# Nanobody variants against Vibrio cystathionine beta-lyase

An arginine near the C-terminal end of the target was the most distinctive residue of this site, a positive charge beside a helical surface rich in leucine. The target was cystathionine beta-lyase from Vibrio, of which the sequence below may be a single domain, and the binder was a 118-residue nanobody (VHH). All structures and effects on binding described here were computed, and none has been tested by experiment.

Target sequence: MGRNWIFAEQKGREMRLDAEANAFKDSAPVAVTPPFFSHDATLQSYFNKGWKSVSLCEIRLHIGLTHIDEEQDLLSKIRRFRECLSQSLR

Starting nanobody: QVQLVETGGGLVQPGGSLKLSCAASGSISSFSFVGWYRQAPGKQRELVATMSSAGNTGSEDSVKGRFTISRDNAKNTVYLQMNSLKPEDTAVYYCNALRILRGLSDYWGQGTQVTVSS

In silico complex, binder last:
Amino acid sequence: MGRNWIFAEQKGREMRLDAEANAFKDSAPVAVTPPFFSHDATLQSYFNKGWKSVSLCEIRLHIGLTHIDEEQDLLSKIRRFRECLSQSLR
Amino acid sequence: QVQLVETGGGLVQPGGSLKLSCAASGSISSFSFVGWYRQAPGKQRELVATMSSAGNTGSEDSVKGRFTISRDNAKNTVYLQMNSLKPEDTAVYYCNALRILRGLSDYWGQGTQVTVSS
């Protein structure tokens, strides 16, 4: 797999998590369609793969980490994440 | 791929101390979390202590004040300083590194045995 393809996929995941965190803060929905990334169709395809690969469990953990909660500790957030993964079966 | 190798386990008397090390084959500074789990015989693996990329830490209630997680990004190494050890701390200790933002990656070491017994 080329370095550009790996970068595009990683960027898709990063942008999805950022979009979900911003949407949570603004109480807004995240668009279903992945955003534009590249005129190169192959790079856009890898970006889309990354965007779509982000699970609900990962979104919940990311949002929880970006919103400090004085009544919850870090262990509780990670335990919930791992419980979510074991239940989702994908 | 990142490999994690734990060292520093062993036999120690109650009240003693050990420092566990987890050497990573690659950069650990990009991981969302690094941490230590333990598994005693017949029990499920449990999260003992963790550190976020921002340096925030958390530890299980039964080890608070006794165990301290730290890391050295230049050496790609995570540590667990374990003080005032008790027989109930006897377990295999596993290093874990979790990356989320650049792809979900969940790396585990093979473990190091800690035995607290007189």

Numbering runs sequentially along each chain rather than following an antibody scheme. In the starting model, that arginine, R82, formed a salt bridge with the binder's D106 and hydrogen bonds with its Y37 and N96. Binder residues F33, L47 and T50 covered a hydrophobic patch made of target L61, L65, L74, L75 and I78. The CDR3 loop ran past target F81, E58 and L61 toward R13 and Q10. Each variant was made from, and compared with, the best design so far, called the incumbent.

## 1. G58R

When G58R was introduced into CDR2, binding was predicted to weaken. The glycine had only grazed the target's L74 and L75, and with arginine in its place no reliable pose emerged. There were thus no new contacts to interpret, though a long, charged side chain plausibly fitted badly so near the leucines. The starting design remained the incumbent.

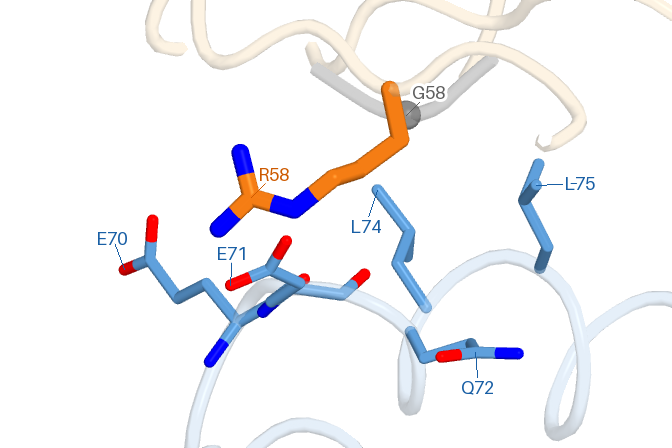
G58R near target E71, L74 and L75, with the old side chain in gray, the new one in orange and target residues in blue. Here and below, any dashes link polar atoms that lie close in one sampled model; the discussion ignores those that don't recur across predictions.

## 2. R102N

R102N: no real change in predicted binding. This CDR3 arginine had rested against the target's Q10, and the shorter, neutral asparagine did the same. That contact seemed to need neither the length nor the charge of arginine. The replacement was not kept.

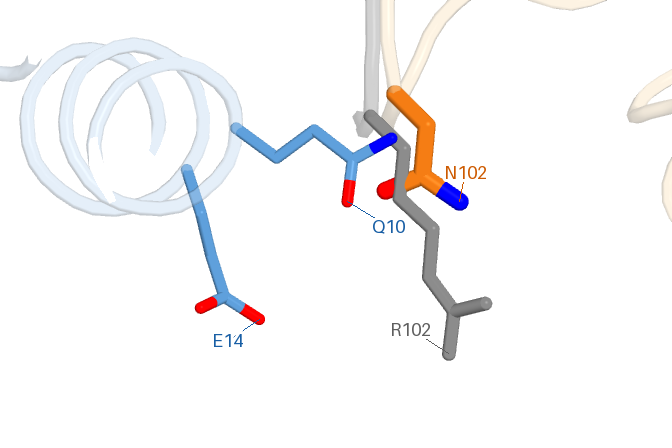
R102N beside target Q10 and E14.

## 3. R102H

With R102H, the binder appeared in the model to bind about as tightly as before. Histidine gave up the arginine's packing on target Q10 and only brushed Q10, R13 and E14. Loosening the contact cost nothing evident, which suggested that this side chain contributed little. The incumbent stood.

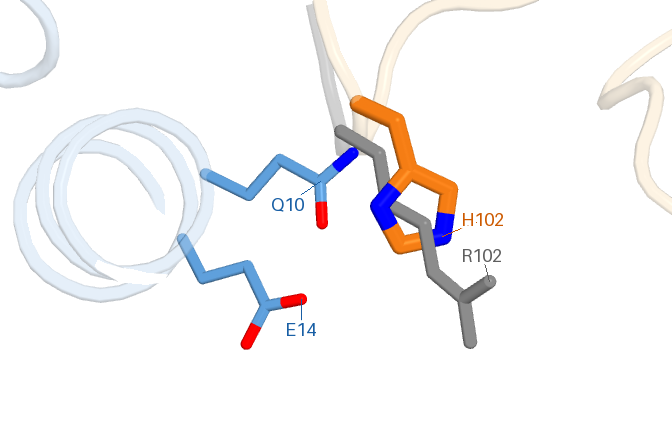
R102H with target Q10 and E14.

## 4. N56Y/I100S

When N56Y/I100S was introduced, predicted binding stayed about the same. In CDR2, N56 had skimmed the target's L74, whereas tyrosine packed against its I68. In CDR3, I100 had made a backbone hydrogen bond to target R13 and lain against E58 and L61; serine lost the bond and only lightly touched these residues and L17. Elsewhere, binder R102 gained packing on target E14, and binder F33 drew away from L74.

A gain from the tyrosine might have offset a loss from the serine, or both might have been unimportant. The pair could not settle this, and neither was carried forward.

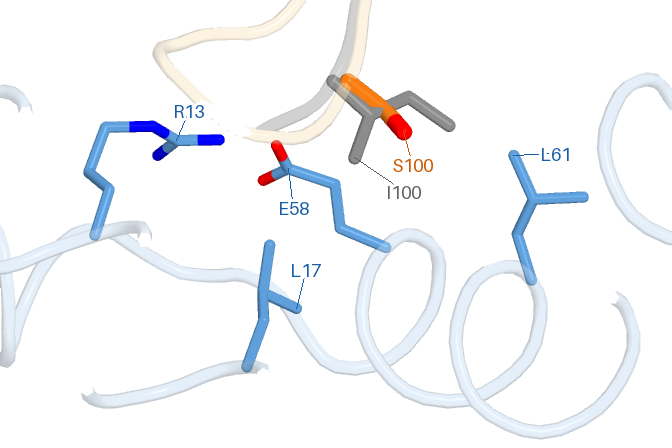
The I100S replacement among target R13, L17, E58 and L61.

## 5. I100V

I100V: essentially the same predicted binding. Valine, also branched and hydrophobic but one carbon smaller, preserved the backbone hydrogen bond to target R13 and the packing on E58, while losing the packing on L61. The full reach of isoleucine was apparently dispensable here. The incumbent kept I100.

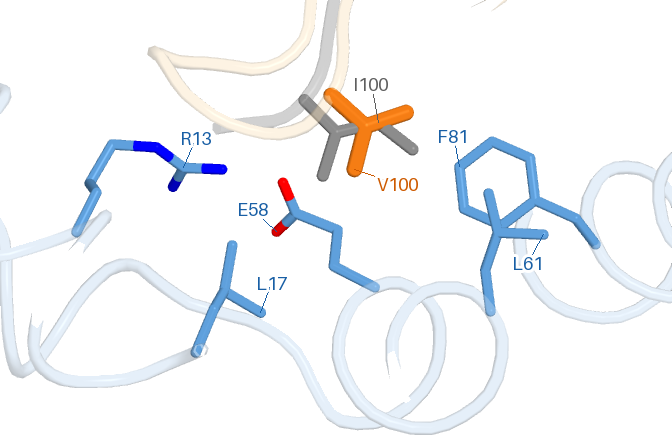
I100V with target R13, E58, L61 and F81.

## 6. N56S

With N56S, the binder was expected to hold the target about as tightly. Serine, like the asparagine before it, made only glancing contact with target L74. Exchanging small polar residues at the rim of the interface left little to gain or lose, and the variant was set aside.

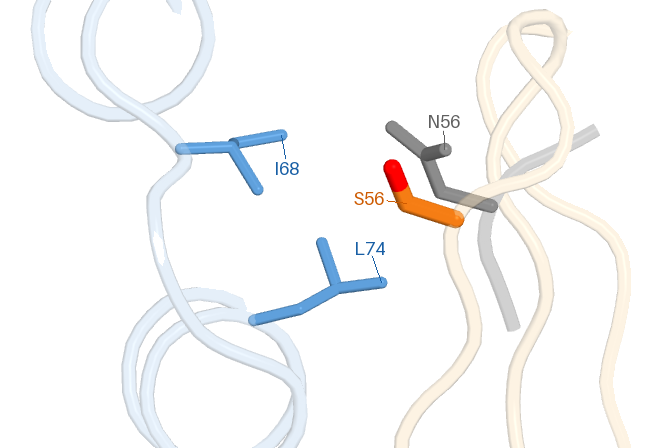
N56S near target I68 and L74.

## 7. G103E

When G103E was introduced into CDR3, binding was predicted to improve. Glycine had just reached the target's R13, and glutamate lay only loosely against Q10 and R13, without a salt bridge. The clearer changes were next door, where binder R102 gained a backbone hydrogen bond to R13 and packing on target E14. Binder Y37 stopped packing on target R82 but kept its hydrogen bond.

Replacing a flexible glycine may have steadied the loop against this helix, and a negative charge near R13 may also have helped. The variant became the incumbent.

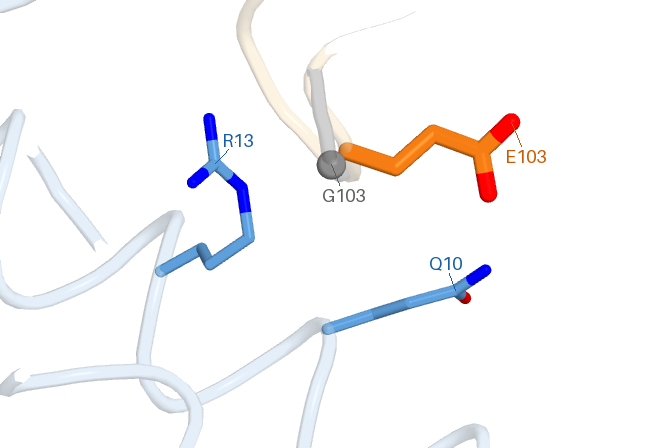
G103E beside target Q10 and R13.

## 8. D106T

D106T: a worse binder, by prediction. The CDR3 aspartate had formed a salt bridge with target R82, which the neutral threonine hardly touched. New packing of binder Y37 on R82 and of binder I100 on target F81 did not make up the difference. The likeliest reading was that R82 needed a negatively charged partner, so D106 stayed.

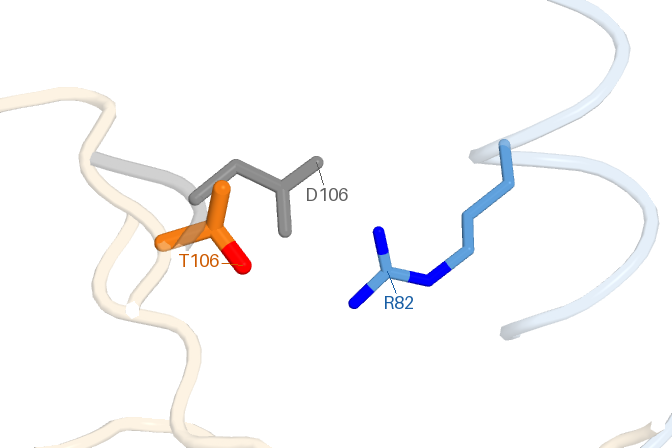
D106T facing target R82.

## 9. L101Q

With L101Q, the modeled binder seemed to bind just as tightly. In the incumbent, this CDR3 leucine formed a backbone hydrogen bond to target R13. Glutamine retained it and added packing on target L17, to no evident benefit. A bond made through the main chain can survive a change of side chain, which may explain the tolerance. L101 was retained.

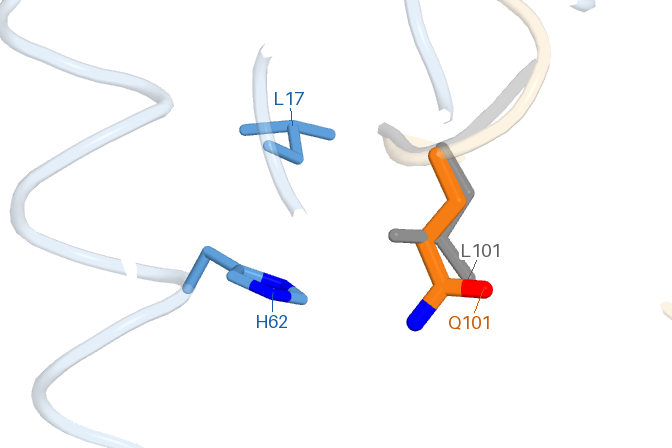
L101Q with target L17 and H62.

## 10. T57Y

When T57Y was introduced into CDR2, predicted binding remained much as it was. Threonine had been in marginal contact with target L74, and the far larger tyrosine came no closer to packing on it. The ring apparently found room without finding a useful surface. The incumbent was unchanged.

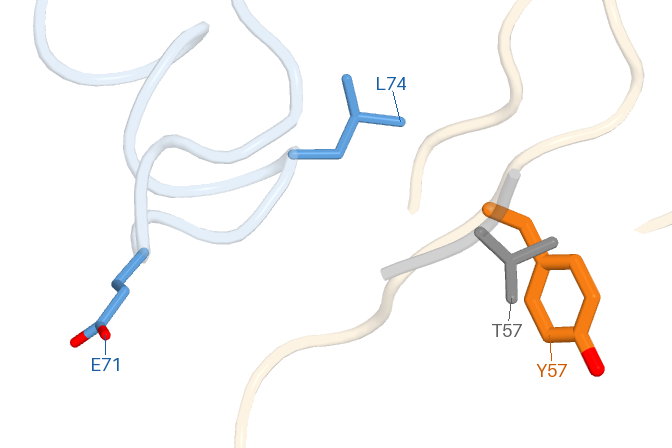
T57Y near target E71 and L74.

## 11. F33G

F33G: a better binder, according to the prediction. The CDR1 phenylalanine had packed against target L61, L65, L74 and I78, while glycine made no lasting contact at all. Binder S52 settled onto L74, and binder T50 lost its packing on I78.

The contacts alone did not explain the gain, since burying an aromatic ring among aliphatic side chains is usually favorable. One possibility was that the ring had been too bulky to let its neighbors seat well. This variant, carrying G103E and F33G, became the incumbent.

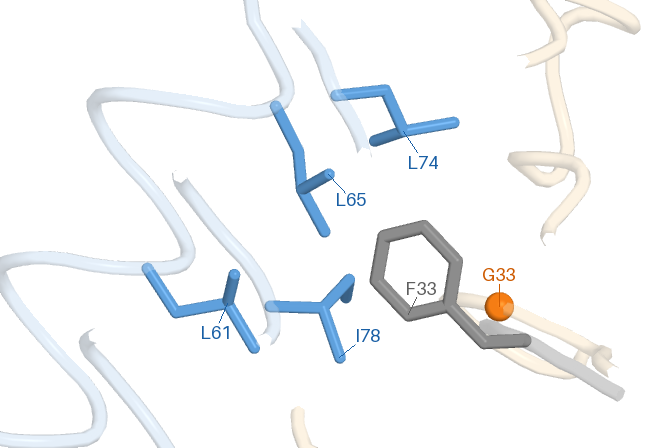
F33G against target L61, L65, L74 and I78.

## 12. G58A

With G58A, the binder was predicted to bind less tightly. Where the CDR2 glycine had grazed target L74 and L75, alanine packed on both and on E71. At the same time, binder T50 lost its packing on L75 and binder S52 its packing on L74. In this background, even a methyl group may have propped the rest of CDR2 away from the leucines. G58 was kept.

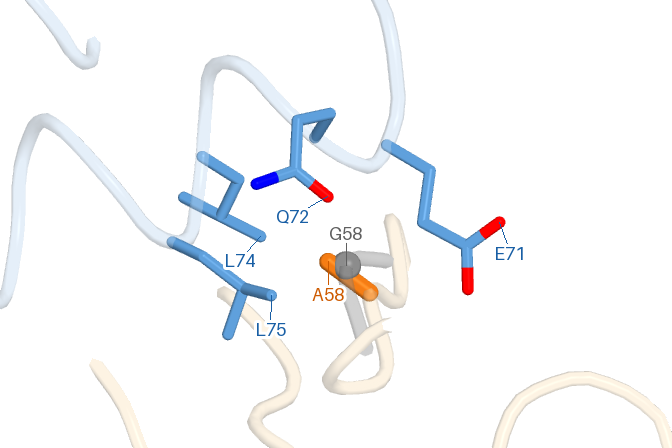
G58A with target E71, L74 and L75.

## 13. G58F

When G58F was introduced, predicted binding weakened sharply. The glycine's light touch on target L74 and L75 gave way to a complex that could not be modeled with confidence. Phenylalanine would ordinarily suit leucines, so its failure alongside that of arginine pointed to size as the probable obstacle. The variant was dropped.

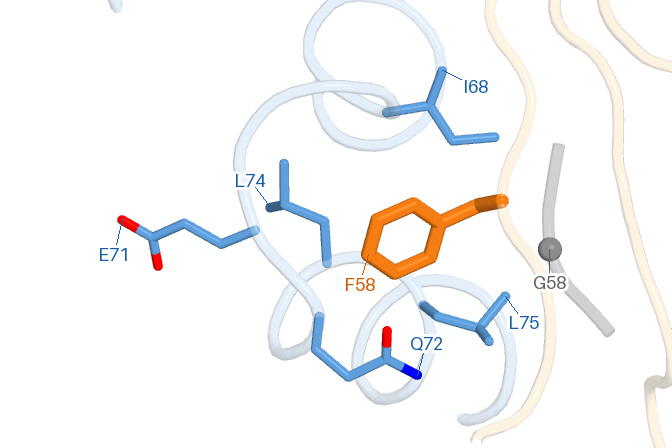
G58F near target I68, E71, L74 and L75.

## 14. G33V/R102S

G33V/R102S: a gain in predicted binding. In CDR1, valine packed on target L65 and I78, where glycine had made no steady contact. In CDR3, R102 had by now been packing on target Q10 and E14, with a salt bridge to E14 and a backbone hydrogen bond to R13; serine retained only the packing on Q10.

Valine may have refilled the hydrophobic patch without the bulk of phenylalanine, and the earlier tolerance at position 102 fitted that view. Neither replacement was tested alone, however, so the credit belonged to the pair. Both joined G103E in the new incumbent.

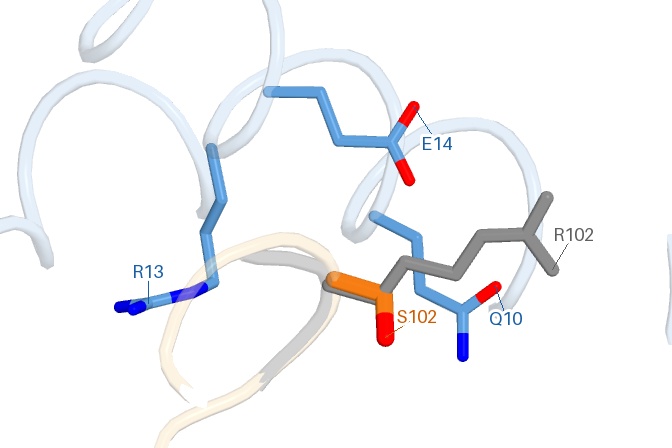
The R102S replacement beside target Q10, R13 and E14.

## 15. G58A

With G58A, now alongside V33 and S102, the binder appeared in the model to bind just as tightly. Alanine again turned the glycine's faint contact with target L74 and L75 into packing. Binder T50 again lost target L75, but this time it gained I78, and binder S52 held on to L74. The cost of a methyl group here seemed to depend on its surroundings. It had helped in neither setting, and glycine remained.

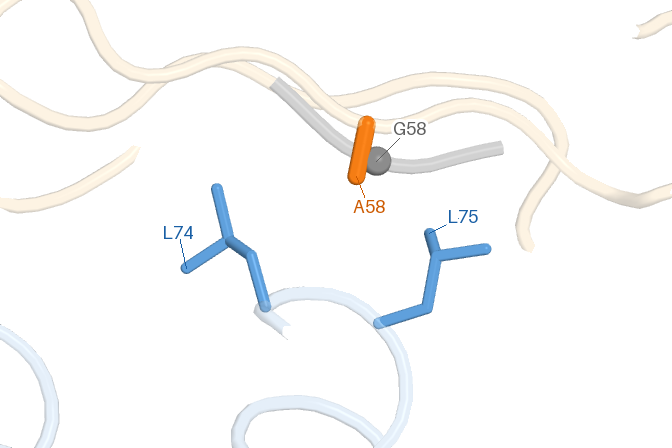
G58A against target L74 and L75.

## 16. S102A

When S102A was introduced into CDR3, binding was predicted to stay about the same. Alanine lay against target Q10 just as serine had, so the hydroxyl seemed unnecessary. This agreed with the indifference to side chain already seen at this position. The incumbent kept S102.

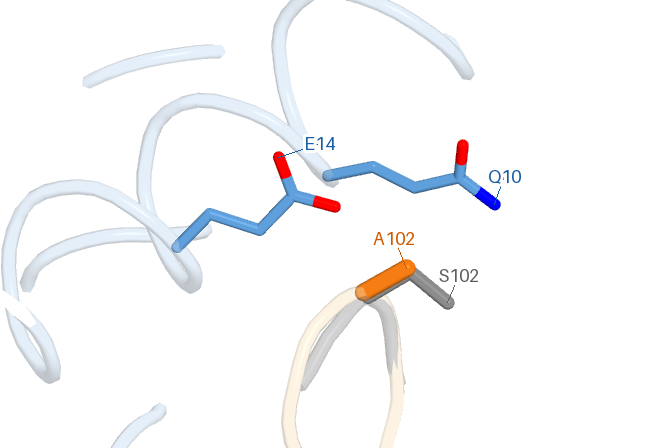
S102A with target Q10 and E14.

## 17. T57Y

T57Y: no change in predicted binding on the current incumbent either. Both threonine and tyrosine merely skirted target L74. The intervening replacements at binder positions 33 and 102 had evidently given the ring nothing new to lean on, and it was not adopted.

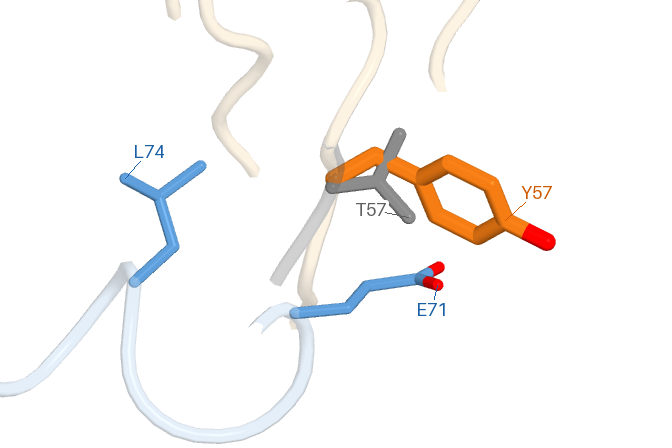
T57Y beside target E71 and L74.

## 18. N56D

With N56D, the binder was expected to bind about equally well. The CDR2 asparagine had only brushed target L74, whereas aspartate formed a hydrogen bond with target H67. A polar bond at the edge of an interface competes with water, which may be why it brought no net gain. N56 stayed.

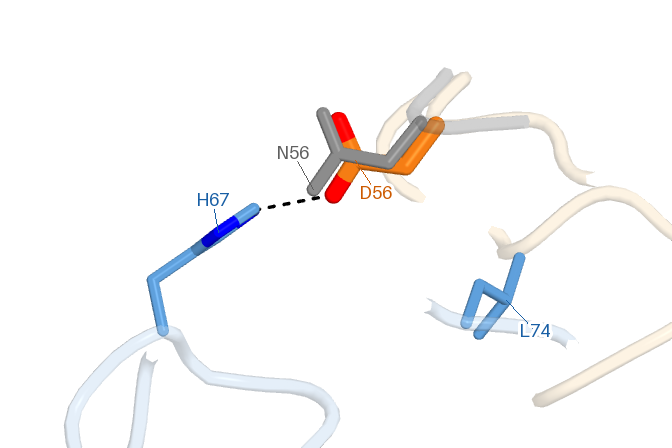
N56D with target H67 and L74.

## 19. I100E/L104Q

When I100E/L104Q was introduced into CDR3, binding was predicted to weaken greatly. I100 had packed on target L61 and H62 and made a backbone hydrogen bond to R13; glutamate was left with a faint touch on L65. L104 had packed on target E58, and glutamine found no stable contact. The losses spread, as binder V33 left target L65, binder L101 lost its backbone bond to R13, and binder S102 left Q10.

Making both hydrophobic residues polar seemed to dislodge the loop, perhaps aided by repulsion between the new glutamate and target E58. Position 100 had earlier accepted valine, and serine as part of a pair, so the loss of isoleucine alone was an unlikely explanation. The blame could not be divided between the replacements, and the incumbent stood.

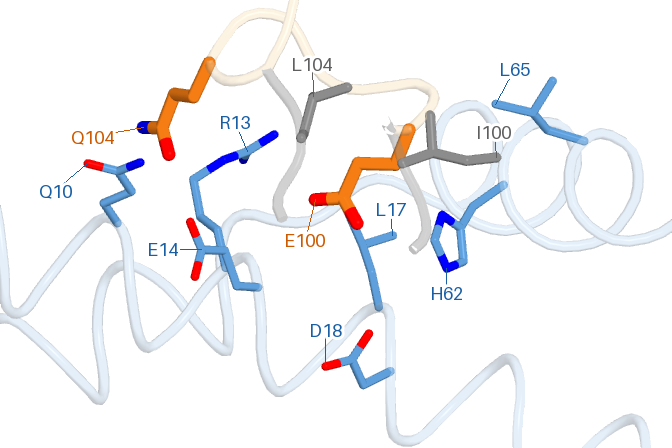
I100E/L104Q with target Q10, R13, H62 and L65, the old binder laid onto the new pose.

## The final design

The best design was the incumbent from variant 14, which differed from the start by F33V/R102S/G103E. It was predicted to bind far better than the starting nanobody, and its interface was modeled with confidence.

Final nanobody: QVQLVETGGGLVQPGGSLKLSCAASGSISSFSVVGWYRQAPGKQRELVATMSSAGNTGSEDSVKGRFTISRDNAKNTVYLQMNSLKPEDTAVYYCNALRILSELSDYWGQGTQVTVSS

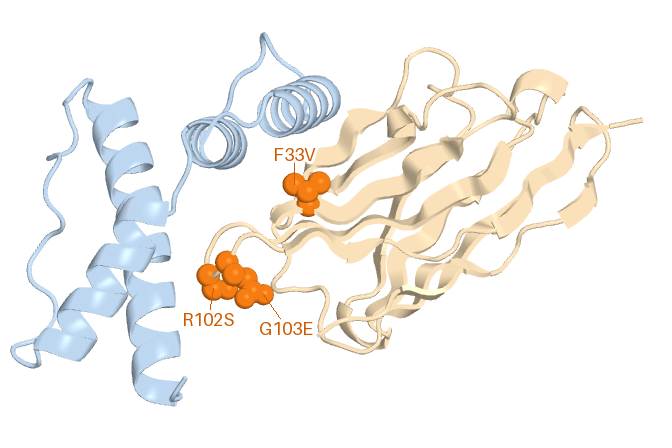
The whole final complex, with the target in pale blue, the binder in pale orange and the side chains that differ from the start as orange spheres.

## What the target wanted from a binder

The predictions favored an acidic partner for target R82. Binder D106 supplied it, supported by hydrogen bonds from Y37 and N96, and a neutral threonine was a poor substitute.

On the hydrophobic patch of target L65, L74, L75 and I78, they favored modest side chains. Binder V33, L47, T50 and S52 covered this surface, although only position 33 among them was varied. Phenylalanine there was worse than glycine, and valine belonged to the best combination. Binder position 58 was best left as glycine: alanine was neutral or harmful depending on background, and large residues were to be avoided.

In CDR3, the models favored glutamate over glycine at binder position 103, and a loop that kept the backbone hydrogen bonds from I100 and L101 to target R13. Hydrophobic L98, I100 and L104 rested on target F81, L61, H62 and E58, and making position 100 acidic while making 104 polar was strongly disfavored. Binder positions 56, 57, 101 and 102 tolerated the side chains tried, and added contacts at such positions did not by themselves improve predicted binding.